Client: The target is an HTH LytTR-type domain-containing protein from Bacteroidales: MPRLCINSRDELIIIDLEKVAYLRAQGNYTEVMYIEGQSLLLTLGLSRLETMIRDSMPKDRPGIFARMGRSLIINQRYLTRISVLNQKLTLSDRGKNAYSLSVPKDLLKGYKKAIAQAFASSAK

The starting design is a 69-residue minibinder: SPVIDEEMLMLLTGYAFIGYQDDKKAFKEYARQVIERLKKEGYSPEEIEQVKDLFRSLAKEMFGEEEDD

Predicted starting complex, target first:
Amino acid sequence: MPRLCINSRDELIIIDLEKVAYLRAQGNYTEVMYIEGQSLLLTLGLSRLETMIRDSMPKDRPGIFARMGRSLIINQRYLTRISVLNQKLTLSDRGKNAYSLSVPKDLLKGYKKAIAQAFASSAK
Amino acid sequence: SPVIDEEMLMLLTGYAFIGYQDDKKAFKEYARQVIERLKKEGYSPEEIEQVKDLFRSLAKEMFGEEEDD
Repeated sequence: MPRLCINSRDELIIIDLEKVAYLRAQGNYTEVMYIEGQSLLLTLGLSRLETMIRDSMPKDRPGIFARMGRSLIINQRYLTRISVLNQKLTLSDRGKNAYSLSVPKDLLKGYKKAIAQAFASSAK
Repeated sequence: SPVIDEEMLMLLTGYAFIGYQDDKKAFKEYARQVIERLKKEGYSPEEIEQVKDLFRSLAKEMFGEEEDD
């Protein structure tokens, strides 16, 4: 199970990456939202966290996290819905927890098409 | 034996689109690296060709061209 260790002056934080639903930039902080509803604020920027996450994940398979513009990284394993009309995507554990996130329409249109192509390819 | 499933294709496709939609050269390099890794990990030539075909389709959608990667 991949874990991210963030060691700062006054704190050591261990994050179980497979339980993270998304990371979102908030000013000088990054919000880490767990799928089960707990959150953390980190004093690291989203781009630095993206690099750390990439380095922490297994290298024998594709990364589960994807950057959605400047302010958002999502865990694609929780993707359950894309609504271009509402400019939203939904991350869910397919149970009690769901998160609706705003994404710019053009990015979301392209992402929807890309995901659809992956499923069309696997049907063969 | 490794097998390419729907989740793996979804992850590869979403990551490629989001990370490289504005940079054709970077997309091609990412695609090349993915193919090289699949060869090293022992995926079949047929599965590797399936992923190559997917990346060609993505490139056409993203950049409006048909190219080999």

Where do they meet?

Consultant: Binder helix 1 lies across the target's P62 loop, the strand around A66, and a helical face that includes Y111, A114, A118 and F119. Helix 2 reaches target D60, while helix 3 runs beside target K113 to S121. All structures and outcomes here are computed, with no experimental confirmation.

Client: Where does the I18V variant land relative to the starting design?

Consultant: Above it in the predictions, so it becomes the current lead. On helix 1, isoleucine touches target A66, R67, M68, L107 and Y111. Valine keeps A66, M68 and Y111, and its smaller branched side chain may fit this largely hydrophobic patch more easily.

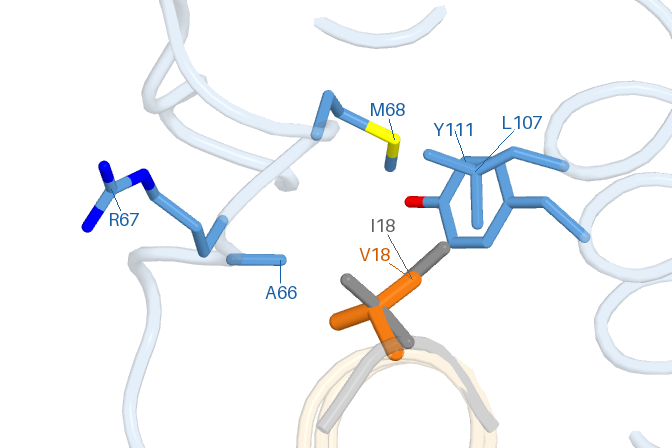
I18V beside target A66, M68 and Y111, with the old side chain gray, the new one orange and target residues blue. Throughout, dashed lines are the polar contacts of just the one model drawn; the text counts only contacts that most of the models share.

Client: Is E41A harmful or helpful?

Consultant: Helpful, the predictions suggest, and it carries forward. The helix 2 glutamate sits near target D60, also negative. Alanine makes no lasting contact, so the benefit probably comes from removing repulsion.

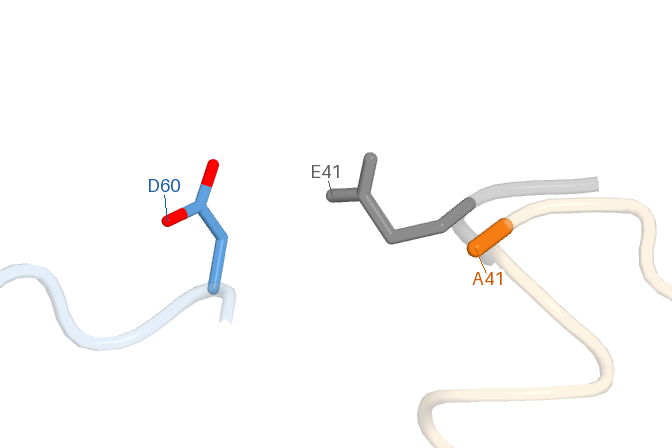
E41A beside target D60.

Client: Does E6Q improve affinity?

Consultant: No, predicted affinity is steady, and the lead keeps E6. Both side chains rest against target F119 from helix 1. Glutamine adds a hydrogen bond to target S122, perhaps merely replacing one with water.

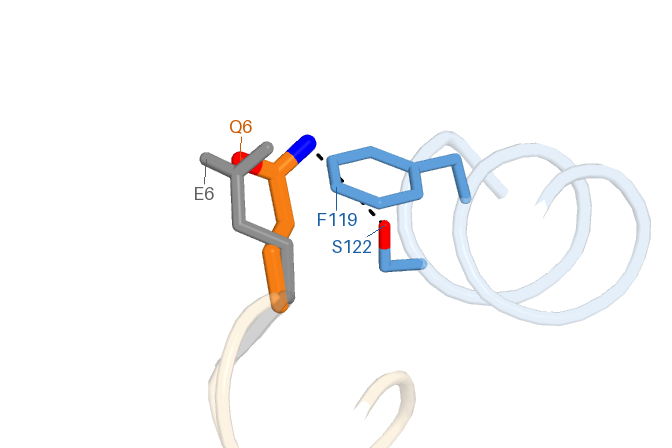
E6Q beside target F119 and S122.

Client: Should T13A+F17Y be considered a downgrade from the current lead?

Consultant: No, a predicted upgrade, and both helix 1 replacements stay. Alanine keeps target A114 but gives up A118, which binder L9 now touches. Tyrosine retains the ring's contacts with target G110, Y111 and A114 and adds L107. The helix may settle more snugly, though neither replacement can be credited alone.

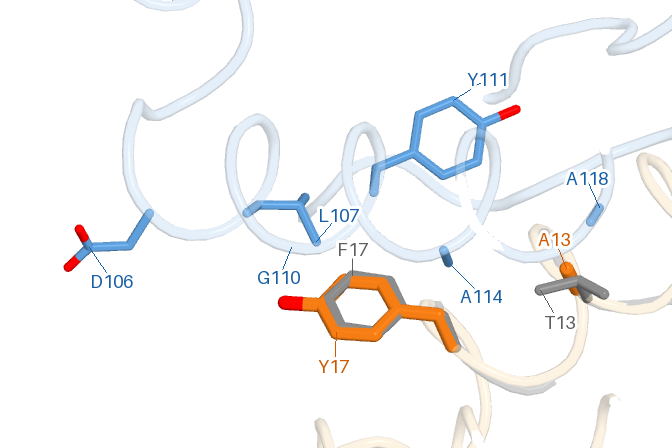
T13A+F17Y among target L107, G110, Y111, A114 and A118.

Client: Does the L9V+V18D variant bind less or more avidly than the current lead?

Consultant: Far less avidly, by prediction, and it is dropped. In the lead, binder L9 meets target A118, S121 and S122, while V18 meets A66, M68 and Y111. The variant cannot be placed reliably on the target. Burying aspartate's charge is a plausible cause, but shortening L9 may also matter.

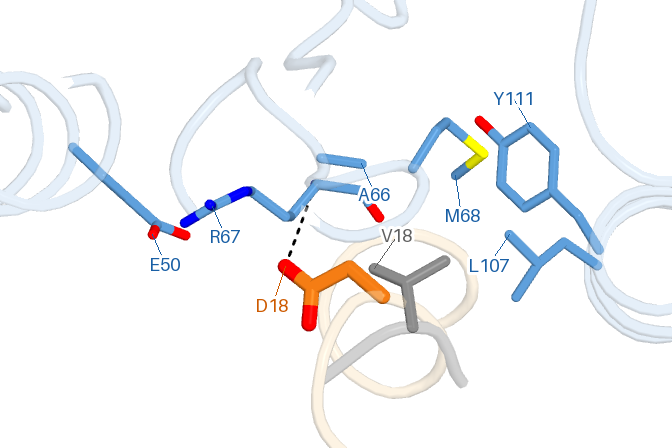
V18D with target A66, M68 and Y111.

Client: Where does E61Y land relative to the current lead?

Consultant: On par, as modelled, so it is not adopted. The helix 3 glutamate only grazes target K113 and Q117. Tyrosine lies against target G110 and K113, but that added contact seems to be worth little.

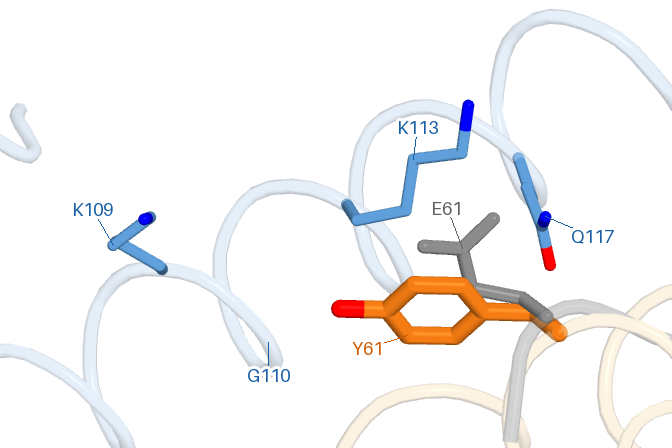
E61Y near target G110, K113 and Q117.

Client: Is L9I+V18F harmful or helpful?

Consultant: Very harmful, according to the predictions, and the lead stands. Isoleucine keeps target A118 but loses S121 and S122. Phenylalanine trades target A66 for L107, and neighboring binder Y17 loses target Y111. The ring may crowd the patch, although either replacement could be responsible.

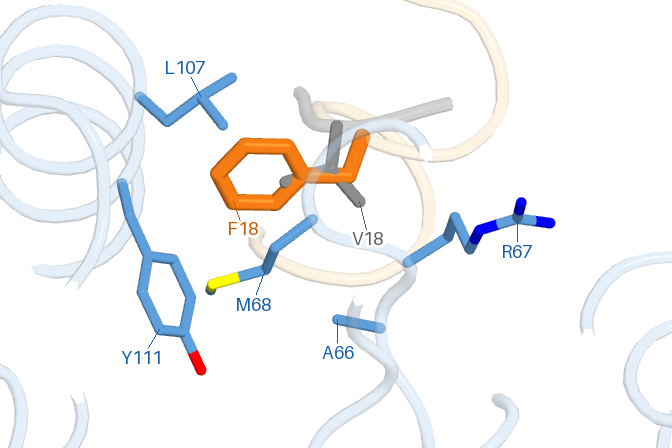
V18F among target A66, M68, L107 and Y111.

Client: Does L54K improve affinity?

Consultant: No, predicted affinity drops sharply, so L54 stays. This helix 3 leucine nestles against target Q117 and A118. Lysine instead hydrogen-bonds to the backbone of target Q117 and A120, while binder L9 loses target S121 and S122, and binder Q50 loses its bond to S121. The new polar contacts apparently cannot repay the disturbed packing.

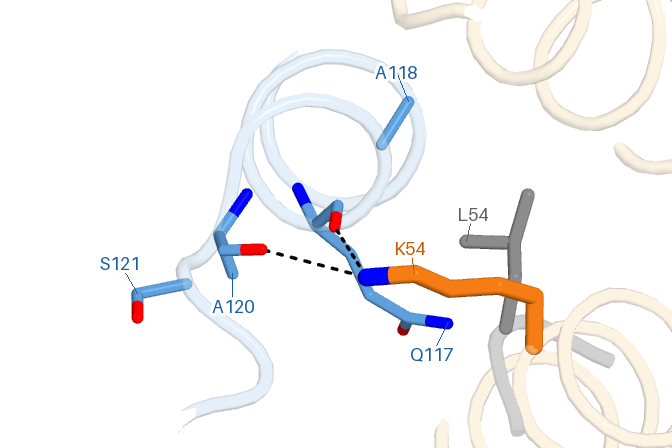
L54K beside target Q117, A118, A120 and S121.

Client: Is E7D a downgrade?

Consultant: No, essentially a lateral move in the predictions, and E7 remains. The helix 1 glutamate forms a salt bridge with target R77, which the shorter aspartate does not maintain. That bridge therefore looks dispensable.

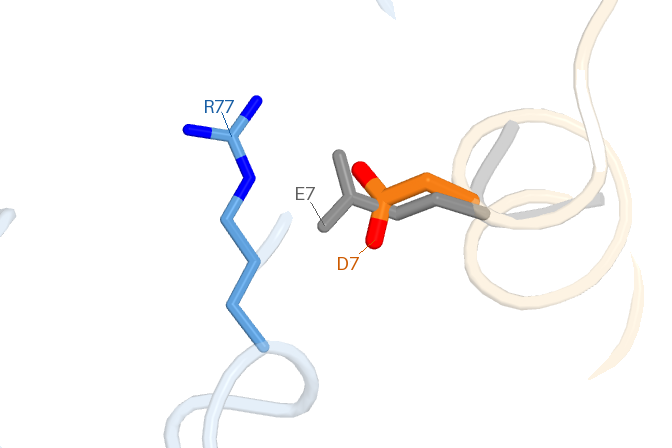
E7D near target R77.

Client: Does L11F+R37N bind less or more avidly than the current lead?

Consultant: More avidly, as computed, and both carry forward. On helix 1, phenylalanine keeps target I64 and the backbone hydrogen bond to Q76, trading P62 for R77. On helix 2, asparagine touches target K59, whose backbone the arginine hydrogen-bonds to. Binder Y15 also gains target F65 and A66, and binder V18 gains L107. Helix 1 may be better seated, but this round cannot separate the replacements.

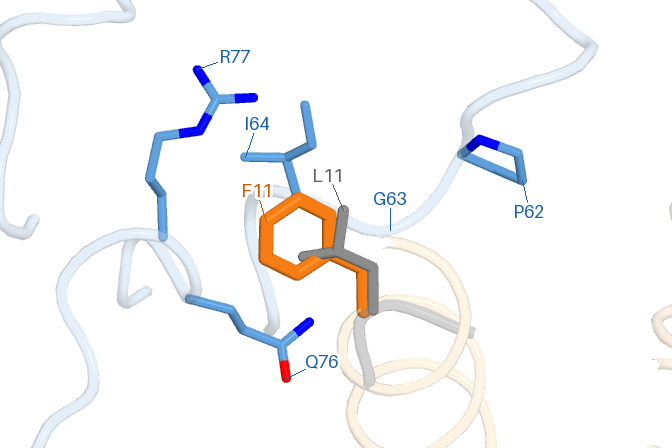
L11F among target P62, I64, Q76 and R77.

Client: Where does E49Q land?

Consultant: Level with the current lead in the predictions, so it is left out. Neither side chain on helix 3 holds a target contact. A backbone hydrogen bond appears from binder L58 to target Q117, without evident benefit.

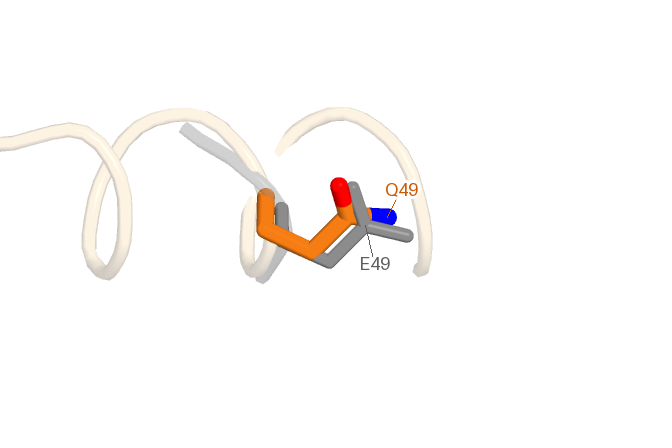
E49Q, with no target residue close enough to draw.

Client: Is G14Y+L38M harmful or helpful?

Consultant: Severely harmful, by prediction, and neither is kept. In the lead, G14 on helix 1 skims target Q76, Y111 and I115, and L38 on helix 2 touches target D60. The variant has no trustworthy bound arrangement. Glycine probably permits a close approach that tyrosine blocks, though methionine's share is unknown.

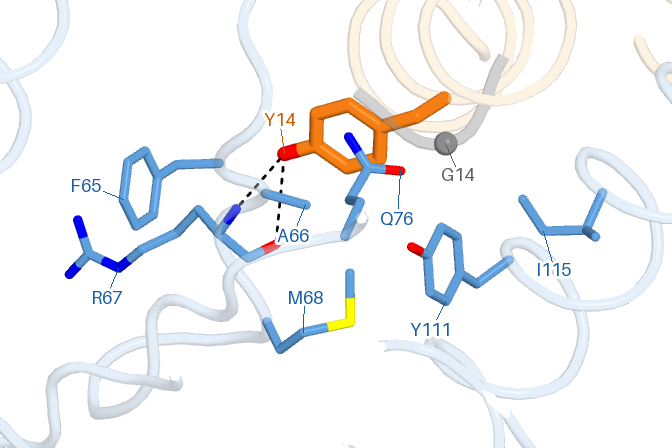
G14Y with target Q76, Y111 and I115.

Client: Does Y15R+Y30I improve affinity?

Consultant: No, expected affinity falls steeply, and the lead is unchanged. Y15 on helix 1 covers target G63, F65 and A66, whereas arginine brings a positive charge near target R54. On helix 2, isoleucine loses Y30's faint contact with target P62. Binder V18 also loses target L107 and Y111, and binder N37 loses K59. Repulsion and lost aromatic packing may both contribute.

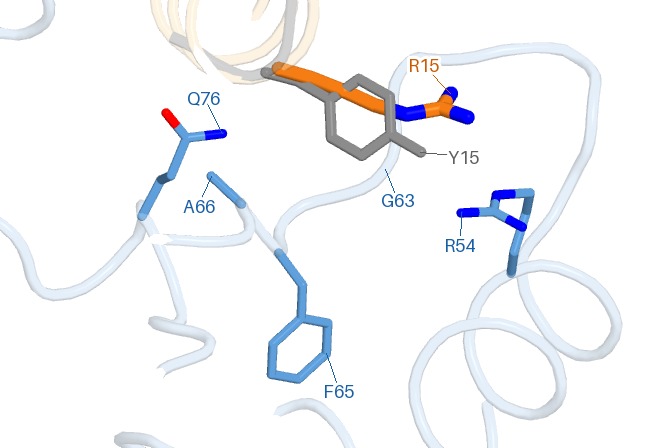
Y15R near target R54, G63, F65 and A66.

Client: Should L38I+E61Q count as a downgrade?

Consultant: No, a computed upgrade, and it becomes the current lead. Where glutamate scarcely engages, glutamine leans on target K113 and hydrogen-bonds to Q117 and the G110 backbone. Isoleucine lets go of target D60, binder N37 gains a bond to the K59 backbone, and binder Y15 loses A66. The new hydrogen bonds may explain the gain, but neither replacement is isolated.

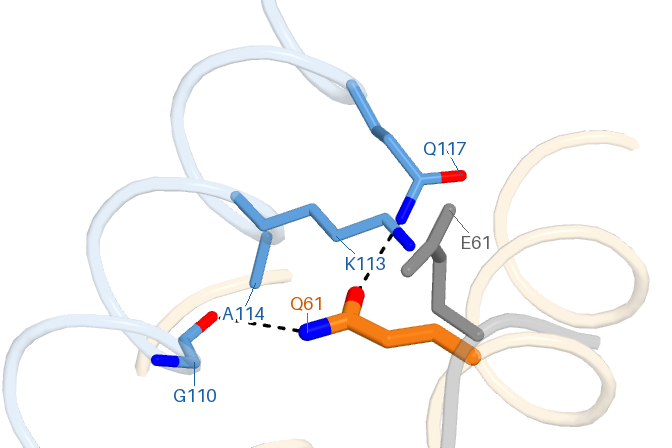
E61Q beside target G110, K113 and Q117.

Client: Does E7Q+G14A bind less or more avidly?

Consultant: Much less avidly, as predicted, so it is discarded. The lead has E7 paired with target R77 and G14 close to Q76, Y111 and I115, but the variant finds no dependable placement. Since E7D loses the salt bridge harmlessly, suspicion falls on position 14, where even a methyl group may be too much.

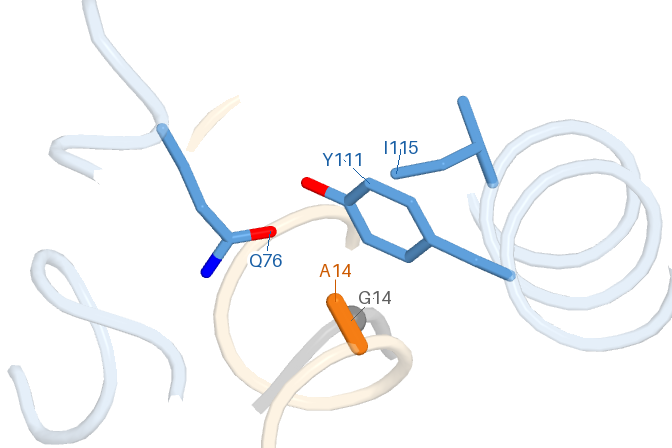
G14A with target Q76, Y111 and I115.

Client: Where does V18E+Q61L land relative to the current lead?

Consultant: Below it in the predictions, and the lead holds. Glutamate keeps target M68 and Y111 but loses A66, R67 and L107. Leucine touches target K113 without glutamine's hydrogen bonds. Binder M8 and F11 lose target P62 and binder Y17 loses Y111, although binder Y43 and S57 gain D60 and Q117, respectively. Charge in a hydrophobic patch and the missing bonds are both plausible costs.

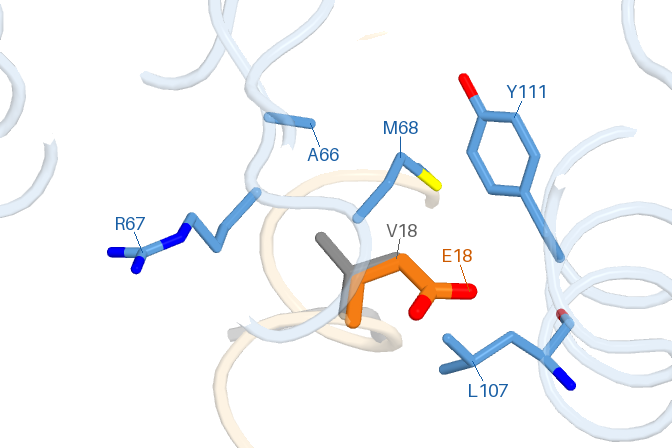
V18E among target A66, R67, M68, L107 and Y111.

Client: Which design is best overall?

Consultant: The one carrying L11F+T13A+F17Y+I18V+R37N+L38I+E41A+E61Q. It is predicted to be far better than the start, with a confidently modelled interface: SPVIDEEMLMFLAGYAYVGYQDDKKAFKEYARQVIENIKKAGYSPEEIEQVKDLFRSLAKQMFGEEEDD

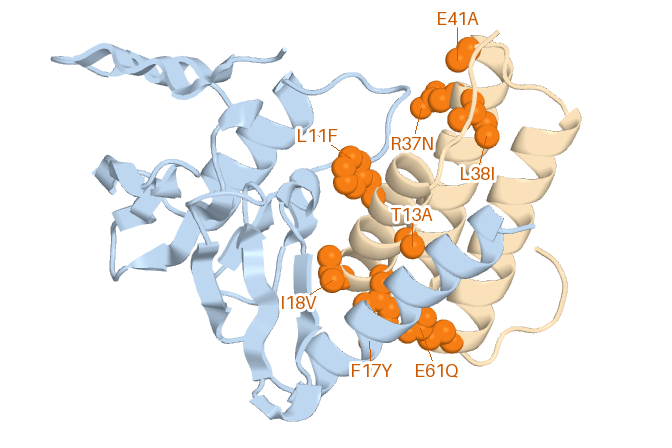
The final complex, with the target pale blue, the binder pale orange and side chains that differ from the start as orange spheres.

Client: What does this target want from a binder?

Consultant: The predictions favor a largely hydrophobic helix 1. Binder L9 and M10 lie along the target helix bearing I115, A118 and F119, while binder M8, F11 and L12 gather around target P62. Aromatic rings at binder positions 11, 15 and 17 accompany small residues nearby: alanine at 13, glycine at 14 and valine at 18.

On helix 3, they favor leucine at 54 and glutamines that hydrogen-bond at 50 and 61. On helix 2, they favor keeping negative charge away from target D60. They argue against lysine at 54 and, with less certainty because those replacements come in pairs, against anything larger than glycine at 14, arginine at 15, and an acid or bulky ring at 18.